User: A histidine sits near the start of a short helix on my target, ribosomal large subunit pseudouridine synthase B from Bacillus subtilis. How does this minibinder meet it?

Target: MERLQKVIAHAGVASRRKAEELIKEGKVKVNGKVVTELGVKVTGSDQIEVNGLKVEREEPVYFLLYKPRGVISAAQDDKGRKVVTDFFKNIPQRIYPIGRLDYDTSGLLLLTNDGEFANKLMHPKYEIDKTYVAKVKGIPPKELLRKLERGIRLEEGKTAPAKAKLLSLDKKKQTSIIQLTIHEGRNRQVRRMFEAIGHEVIKLKREEYAFLNLRGLHTGDARELTPHEVKRLRALADHGKNAF

Starting binder: EDIELIRRSERSFRIRLDEDREDLREAGYNSEEDREDIRESYRVMDRWMRFRFGRRWGRYRRRRR

Co-folded model of the target and the binder:
Amino acid sequence: MERLQKVIAHAGVASRRKAEELIKEGKVKVNGKVVTELGVKVTGSDQIEVNGLKVEREEPVYFLLYKPRGVISAAQDDKGRKVVTDFFKNIPQRIYPIGRLDYDTSGLLLLTNDGEFANKLMHPKYEIDKTYVAKVKGIPPKELLRKLERGIRLEEGKTAPAKAKLLSLDKKKQTSIIQLTIHEGRNRQVRRMFEAIGHEVIKLKREEYAFLNLRGLHTGDARELTPHEVKRLRALADHGKNAF
Amino acid sequence: EDIELIRRSERSFRIRLDEDREDLREAGYNSEEDREDIRESYRVMDRWMRFRFGRRWGRYRRRRR
């Protein structure tokens, strides 16, 4: 249950202070009854009216997108370029991506209208693991992969510990496929890490976000997270990798 | 082509539901709340399919039955 003035403010009807004034002035109804006390709490099923108009309350949604390359991780783009919310045109909620993937990076991206959920997952202190698969030029020796794992110096300083694994190589084309798991979100971090060891990234895909993966999905596919998955993500942010 | 997209989306959901059931079994959870979460997963899938496919989802469901 949440305080009535907070719900009104989150619905975009008024500021929290203005919502408090509207309540005191007798202009707010809950389930058809005028409410003038500021301590009133409401549930998601309660119907709220302000000045005789129903307050539209957004049901929380949690989506997973297999983002294609060439799509901007934003809710809107001033220049009409393709954005990740274009995959959700029939969704009444105002959703936005949790974090971002670069324009030419593909893979797992979460979207939601739940600001507290999004802020928790993006907060650095929770150290949510993100697993990438990179196709790179050349075949980095094990020594350089261990450098990625221990941390490598970028403009903002040394990267946090990571996990790196050579998945495959092609000696004829002189390319390799490397899995990298990081828990930071610096701008273009994976690409800059490989650049720092002398191996340009040709293609990059985020395959995992925490325990979530892309199994059963193709590029451009999306799905809603199950209630269990949402609970697991919340528990991870509350108790997870920061505890160990 | 829409039929294939719907089928693929439904399969993806079933994969996730199977994973959720496995997690619950491994944790030893079998409460009414856990069973409600599984039932709620079908409502979540139905909501997503309505968002994505609209009335085509309803027609597909009826024909499948």
């Amino acid at each position: 249950m949440e305080r009535l003035q907070k719900v009104i403010a989150h619905a975009g009807v008024a500021s929290r202070r203005k919502a408090e004034e509207l309540i005191k002035e007798g202009k707010v109804k809950v389930n058809g009854k005028v409410v003038t006390e500021l301590g009133v709490k409401v549930t998601g099923s309660d119907q709220i009216e302000v000045n005789g108009l129903k307050v539209e309350r957004e049901e929380p949604v949690y989506f997973l997108l297999y983002k294609p390359r060439g799509v901007i991780s934003a809710a809107q783009d001033d220049k009409g370029r393709k954005v990740v919310t274009d995959f959700f045109k029939n969704i009444p909620q105002r959703i936005y991506p949790i974090g971002r993937l670069d324009y030419d990076t593909s893979g797992l991206l979460l979207l939601t209208n739940d600001g507290e959920f999004a802020n928790k997952l993006m907060h650095p202190k929770y150290e949510i693991d993100k697993t990438y698969v990179a196709k790179v030029k050349g075949i980095p020796p094990k020594e350089l992969l261990r450098k990625l794992e221990r941390g490598i110096r970028l403009e903002e300083g040394k990267t946090a510990p990571a996990k790196a694994k050579l998945l495959s190589l092609d000696k004829k084309k002189q390319t390799s496929i490397i899995q990298l798991t990081i828990h930071e979100g610096r701008n273009r971090q994976v690409r800059r890490m490989f650049e720092a060891i002398g191996h340009e990234v040709i293609k990059l895909k985020r395959e995992e976000y925490a325990f979530l993966n892309l199994r059963g999905l193709h590029t451009g596919d999306a799905r809603e997270l199950t209630p269990h998955e949402v609970k697991r993500l919340r528990a991870l942010a509350d108790h997870g990798k920061n505890a160990f | 082509e829409d039929i294939e997209l719907i089928r693929r989306s439904e399969r993806s959901f079933r994969i996730r539901l199977d994973e959720d059931r496995e997690d619950l079994r491994e944790a030893g959870y079998n409460s009414e709340e856990d069973r409600e979460d599984i039932r709620e997963s079908y409502r979540v899938m139905d909501r997503w399919m309505r968002f994505r496919f609209g009335r085509r989802w309803g027609r597909y469901r009826r024909r499948r039955r």

Reply: That is target H228, touched by D20, D23 and L24 of the binder's first helix. The second helix lays W48 and F51 against a hydrophobic patch including target F63, F88 and I91. All structures and binding effects here are computed, not measured.

User: What does D18→E + D20→E + S41→L + M45→W do?

Reply: Binder D20 hydrogen-bonds to target T226, S41 grazes T226 and P227, and D18 and M45 lack steady contacts. Predicted affinity falls, so the starting design stays. No reliable pose emerges, and no single substitution can be blamed.

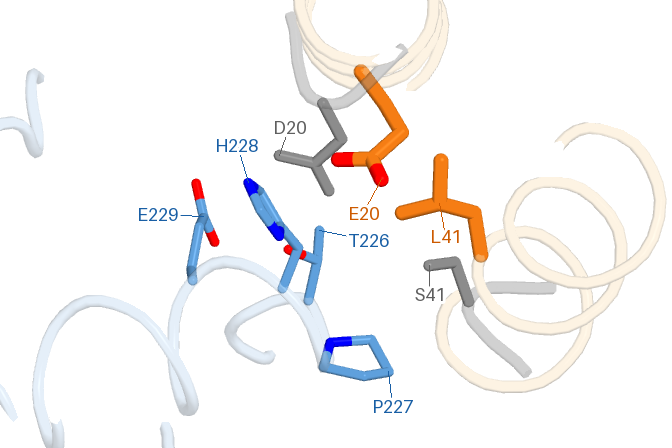
D20→E and S41→L near target T226, P227 and H228, with old side chains gray, new ones orange and target residues blue. These views use one predicted model apiece and draw its polar contacts as dashes; the discussion ignores those that don't recur across predictions.

User: And R8→Q?

Reply: In the first helix, R8 hydrogen-bonds to target H218 and forms a salt bridge with D221. The candidate comes out level in the prediction and is not kept. Glutamine hydrogen-bonds to both, perhaps compensating for the lost charge.

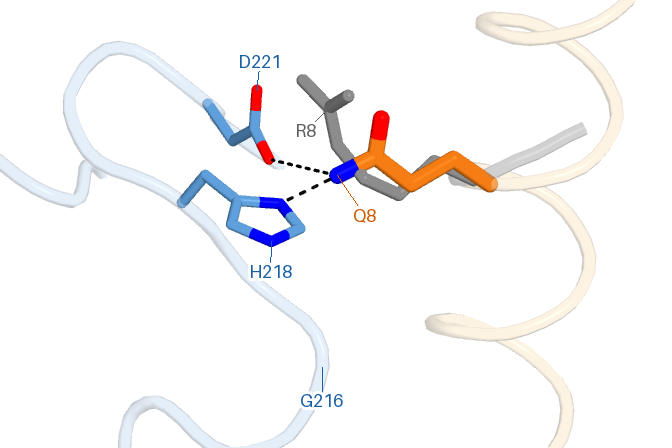
R8→Q beside target H218 and D221.

User: What about S12→A, one turn along?

Reply: S12 only brushes target R215, G216, L217 and R223. Predicted affinity is about unchanged, so serine stays. Alanine rests against target G216, apparently adding little.

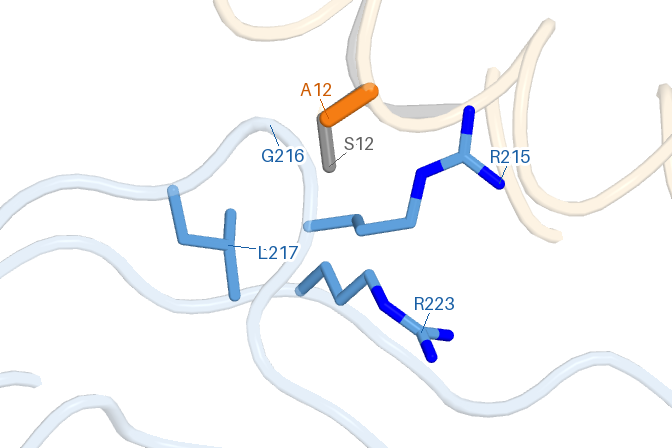
S12→A beside target G216 and L217.

User: How does R16→Q fare?

Reply: First-helix R16 hydrogen-bonds to target N213 and the R215 backbone, and lies against R223 despite their like charges. The substitution is computed to be neutral and is not adopted. Glutamine touches and hydrogen-bonds to target R223 and E229, suggesting that positive charge is dispensable here.

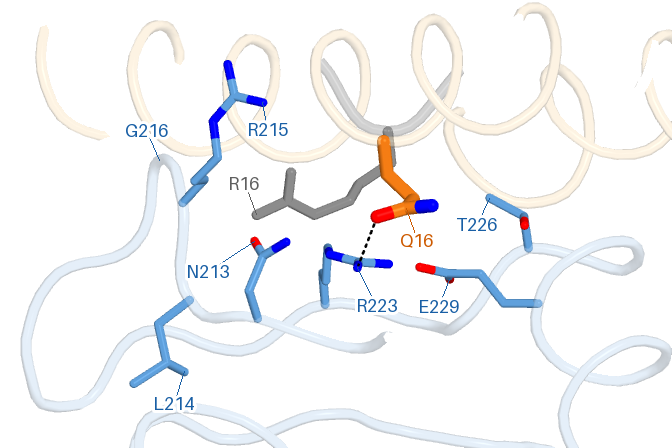
R16→Q among target N213, R215, R223 and E229.

User: And S12→N?

Reply: Again, serine merely skims the target loop around G216. This substitution is predicted to stabilize the complex, and N12 joins the best design so far. Asparagine hydrogen-bonds to the G216 backbone. Its amide probably reaches a partner that serine is too short to engage and alanine's side chain cannot bond with.

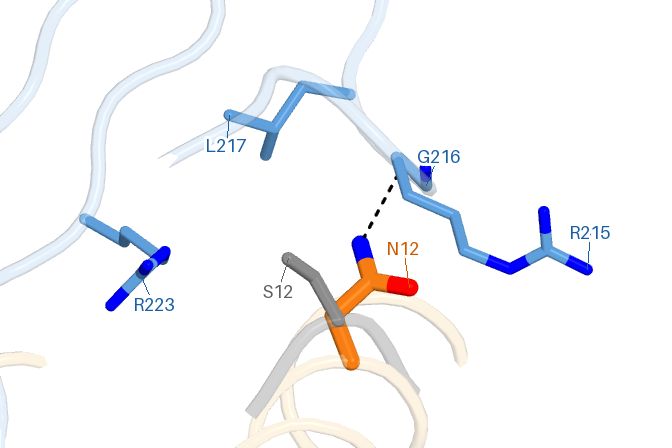
S12→N beside target R215, G216 and L217.

User: With N12 in place, what does V44→I do?

Reply: In the second helix, V44 sits against target E224 and P227. The candidate comes out slightly behind in the prediction, so valine stays. Isoleucine touches the same residues, leaving the difference unexplained.

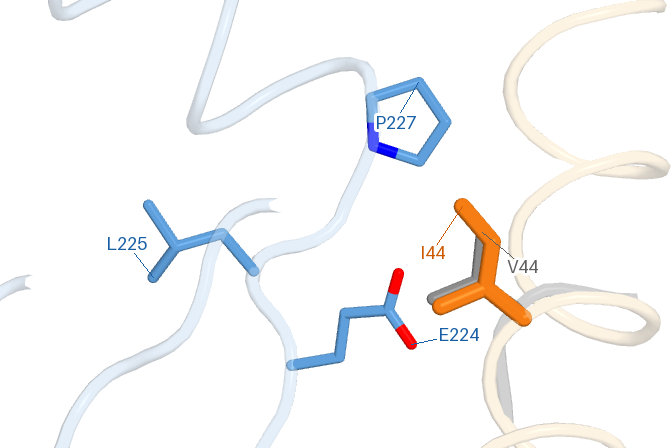
V44→I beside target E224 and P227.

User: What about R8→F + N12→A + D20→L + S41→F?

Reply: Binder R8, N12 and D20 make polar contacts with target D221, G216 and T226 respectively, while S41 grazes P227. This is expected to be a far weaker binder, with no dependable pose. Losing several polar contacts while adding bulk may be responsible.

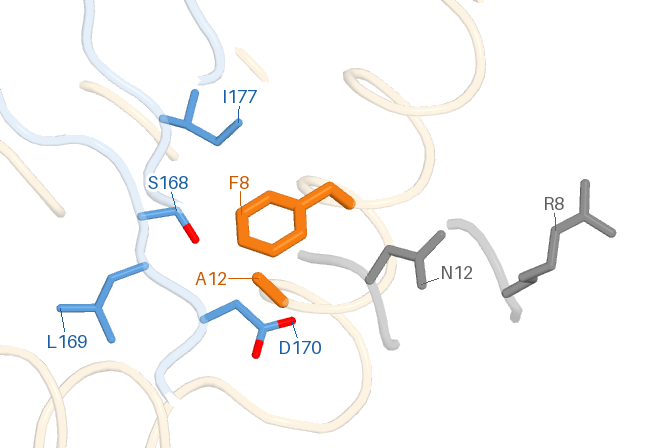
R8→F and N12→A near target S168, L169, D170 and I177, with the old binder overlaid on the new pose.

User: And D20→V alone?

Reply: D20 hydrogen-bonds to target T226 and touches H228, close to negatively charged E229. The substitution is computed to be unfavorable, and the pose is uncertain. Valine cannot make that hydrogen bond, which plausibly outweighs any relief from charge repulsion.

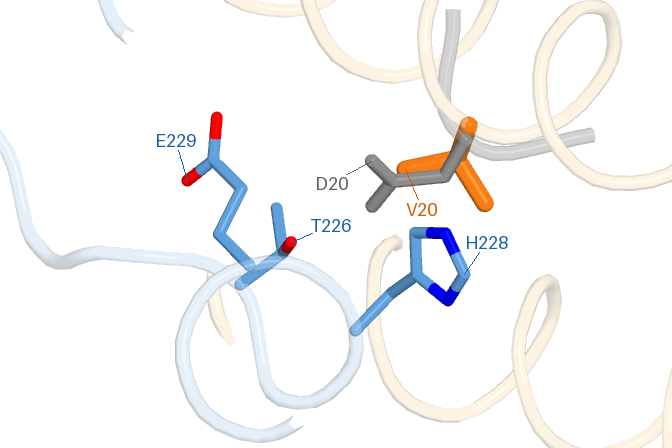
D20→V near target T226, H228 and E229.

User: What happens with W48→Y?

Reply: W48 nestles against target F63, F88, A222 and R223. Predicted affinity holds roughly steady, and tryptophan stays. Tyrosine loses target F88 but touches E224 and hydrogen-bonds to the A222 backbone, possibly an even trade.

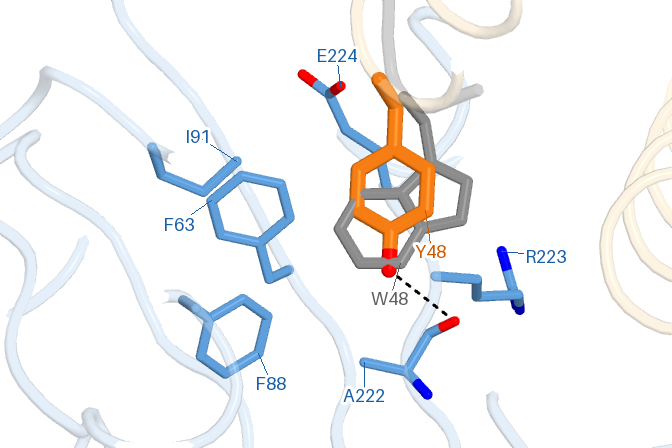
W48→Y among target F63, F88, A222 and E224.

User: And R16→D?

Reply: R16 lies along target R223 and bonds to the R215 backbone. Predicted affinity falls sharply, with no trustworthy placement. An acid might seem suited to those arginines, but aspartate may be too short to replace the contacts, or be repelled by target E229.

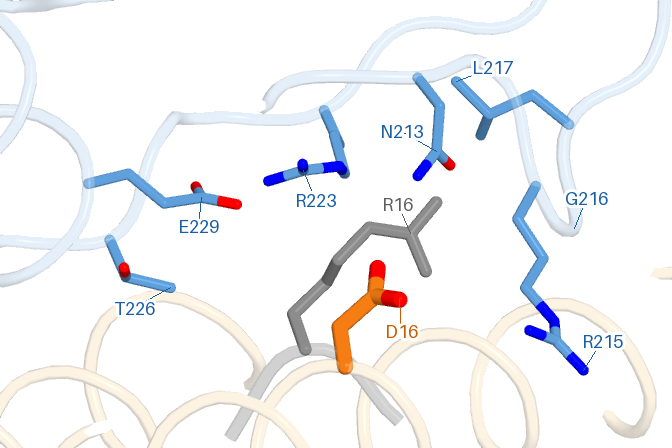
R16→D near target R215, R223 and E229.

User: How about R16→V + D20→L + W48→Y + F51→R?

Reply: Binder R16, D20 and W48 touch target R223, T226 and F88 respectively, and F51 covers F63, I91 and P92. The combination is predicted to destabilize the complex greatly, leaving the pose unresolved. Putting a charge against the hydrophobic patch could contribute, though its effect is not isolated.

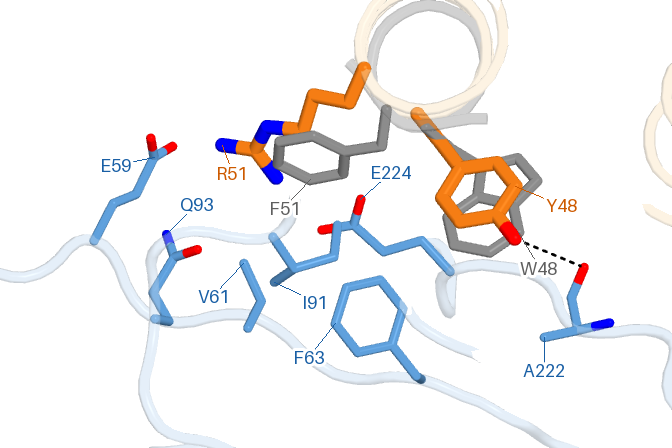
W48→Y and F51→R near target V61, F63 and I91.

User: And R8→Q + R16→L + W48→Y + F51→R?

Reply: Binder R8 pairs with target D221, R16 leans on R223, and both aromatics occupy the hydrophobic patch. The candidate comes out far behind in the prediction and cannot be placed confidently. R8→Q and W48→Y are each neutral alone, so suspicion falls on the other two substitutions or on the combination.

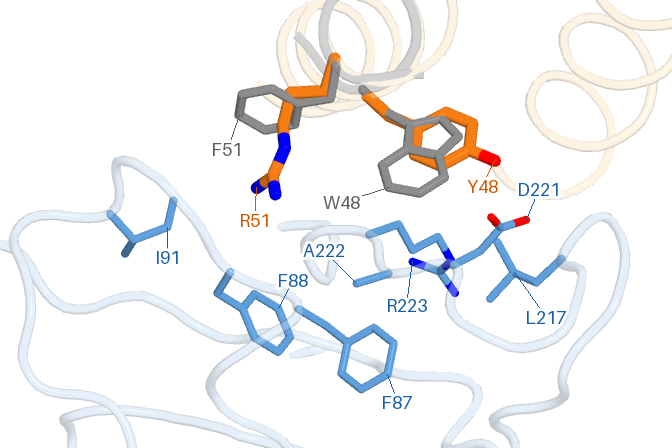
W48→Y and F51→R near target F87, F88 and I91, with the old binder overlaid on the new pose.

User: What does F51→W do?

Reply: F51 contacts target F63, I91 and P92, and its backbone hydrogen-bonds to N90. Predicted affinity rises, so W51 is carried forward with N12. Tryptophan keeps those contacts and adds target V61, so its larger ring probably covers the patch more fully.

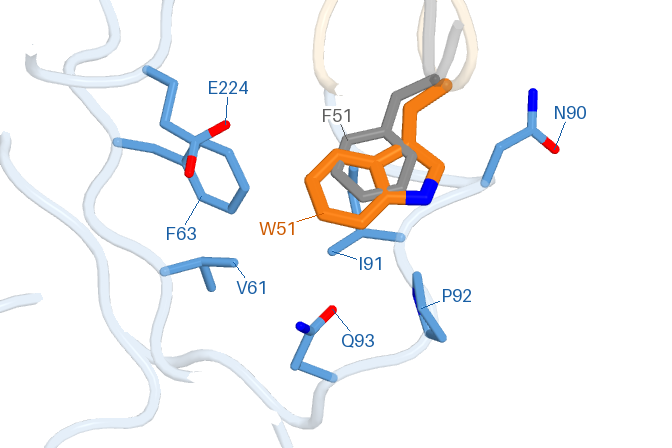
F51→W among target V61, F63, I91 and P92.

User: What about D37→F + S41→A + V44→I + R61→L?

Reply: In the second helix, D37 touches target P227 and pairs with K231, S41 grazes P227, and V44 meets E224 and P227. Binder R61, in the third helix, has no steady contact. The set is computed to be slightly favorable, and all four enter the best design so far.

F37 trades the salt bridge for packing against target P227 and H228, while binder Y29 picks up a hydrogen bond to K231. The other three gain no contacts. The new ring may help, but no candidate tests it alone.

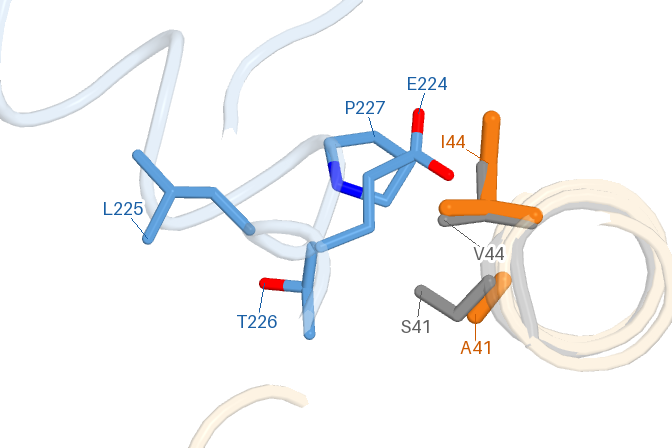
V44→I and S41→A near target E224, T226 and P227.

User: And R47→K?

Reply: Second-helix R47 forms salt bridges with target E59 and E224 and hydrogen-bonds to the P60 backbone. The candidate is expected to be a much weaker binder, and its pose is unreliable. Lysine keeps the charge, so arginine's broad guanidinium group is probably needed to engage several partners at once.

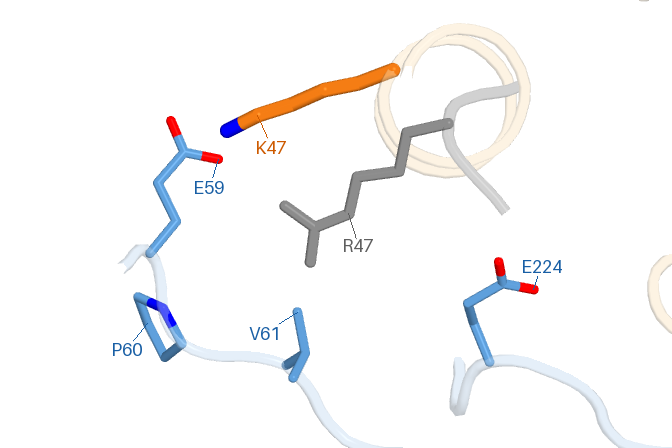
R47→K near target E59, P60 and E224.

User: How does W51→A fare?

Reply: W51 spans target V61, F63, I91 and P92. Predicted affinity falls steeply, and no convincing pose remains. A methyl group presumably leaves most of that surface uncovered.

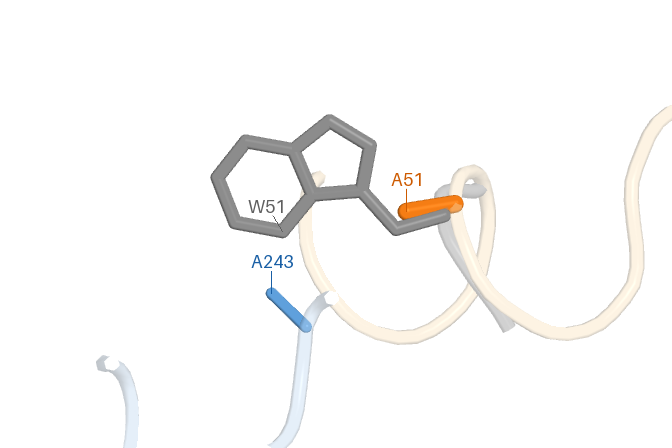
W51→A near target A243, with the old binder overlaid on the new pose.

User: And R16→V alone?

Reply: In the best design so far, R16 rests against target R223. This substitution is predicted to destabilize the complex. Valine still touches R223, but binder N12 shifts from target G216 to other partners, and D23 loses its hydrogen bond to H228. A short, branched side chain may seat the helix differently.

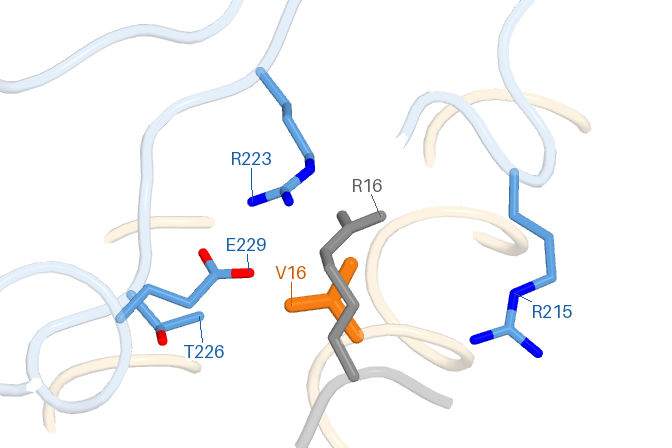
R16→V near target R215, R223 and E229.

User: What about R8→H + R16→K + D23→N + W51→V?

Reply: Binder R8 and D23 form salt bridges with target D221 and R232, R16 touches R223, and W51 covers the hydrophobic patch. The combination is computed to be strongly unfavorable, with no credible pose. Shrinking W51 is a plausible cause, given the alanine result, but the others may contribute.

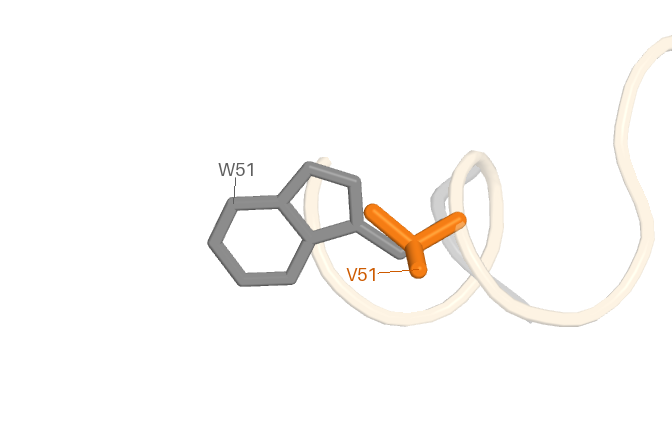
W51→V with the old binder overlaid on the new pose and no target residue near enough to draw.

User: And D20→E alone?

Reply: D20 hydrogen-bonds to target T226 and lies against H228. The candidate comes out behind in the prediction. Glutamate keeps both contacts but sits near target E229, and binder D23 loses its hold on H228 and R232. The extra length probably disturbs the neighboring fit.

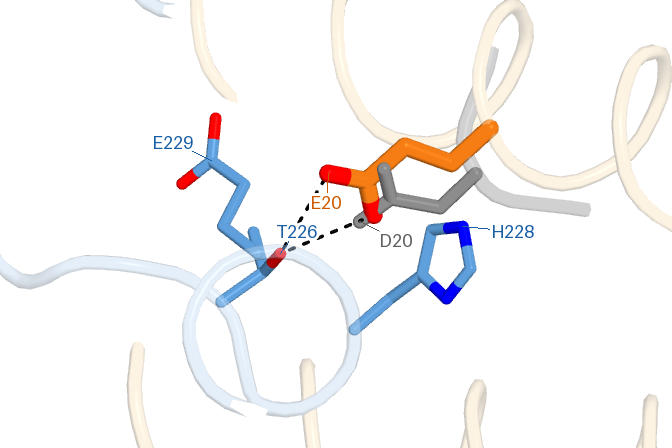
D20→E beside target T226, H228 and E229.

User: Which design is best overall?

Reply: It carries S12→N + D37→F + S41→A + V44→I + F51→W + R61→L. It is expected to be a far stronger binder than the start, and its modelled interface is moderately confident.

Final binder: EDIELIRRSERNFRIRLDEDREDLREAGYNSEEDREFIREAYRIMDRWMRWRFGRRWGRYLRRRR

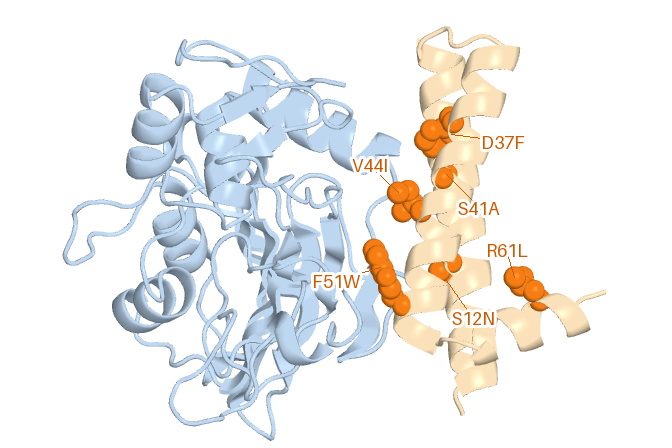
The final complex, with the target pale blue, the binder pale orange and side chains that differ from the start as orange spheres.

User: What does this target want from a binder?

Reply: On the binder's second helix, the predictions favor a large aromatic at 51, with tryptophan the best tried, over target V61, F63, I91 and P92. Tryptophan or tyrosine serves at 48, and arginine at 47 bridges target E59 and E224. Hydrophobic residues at 37 and 44 cover target P227, though F37 and I44 are favored only within a group of substitutions.

On the first helix, they favor polar side chains of suitable length: asparagine at 12 for the target G216 backbone, aspartate at 20 for T226 and H228, and arginine or glutamine at 8 and 16, facing target D221 and R223. They argue against alanine at 51, lysine at 47, valine or aspartate at 16, valine or glutamate at 20, and replacing several of these contact residues at once.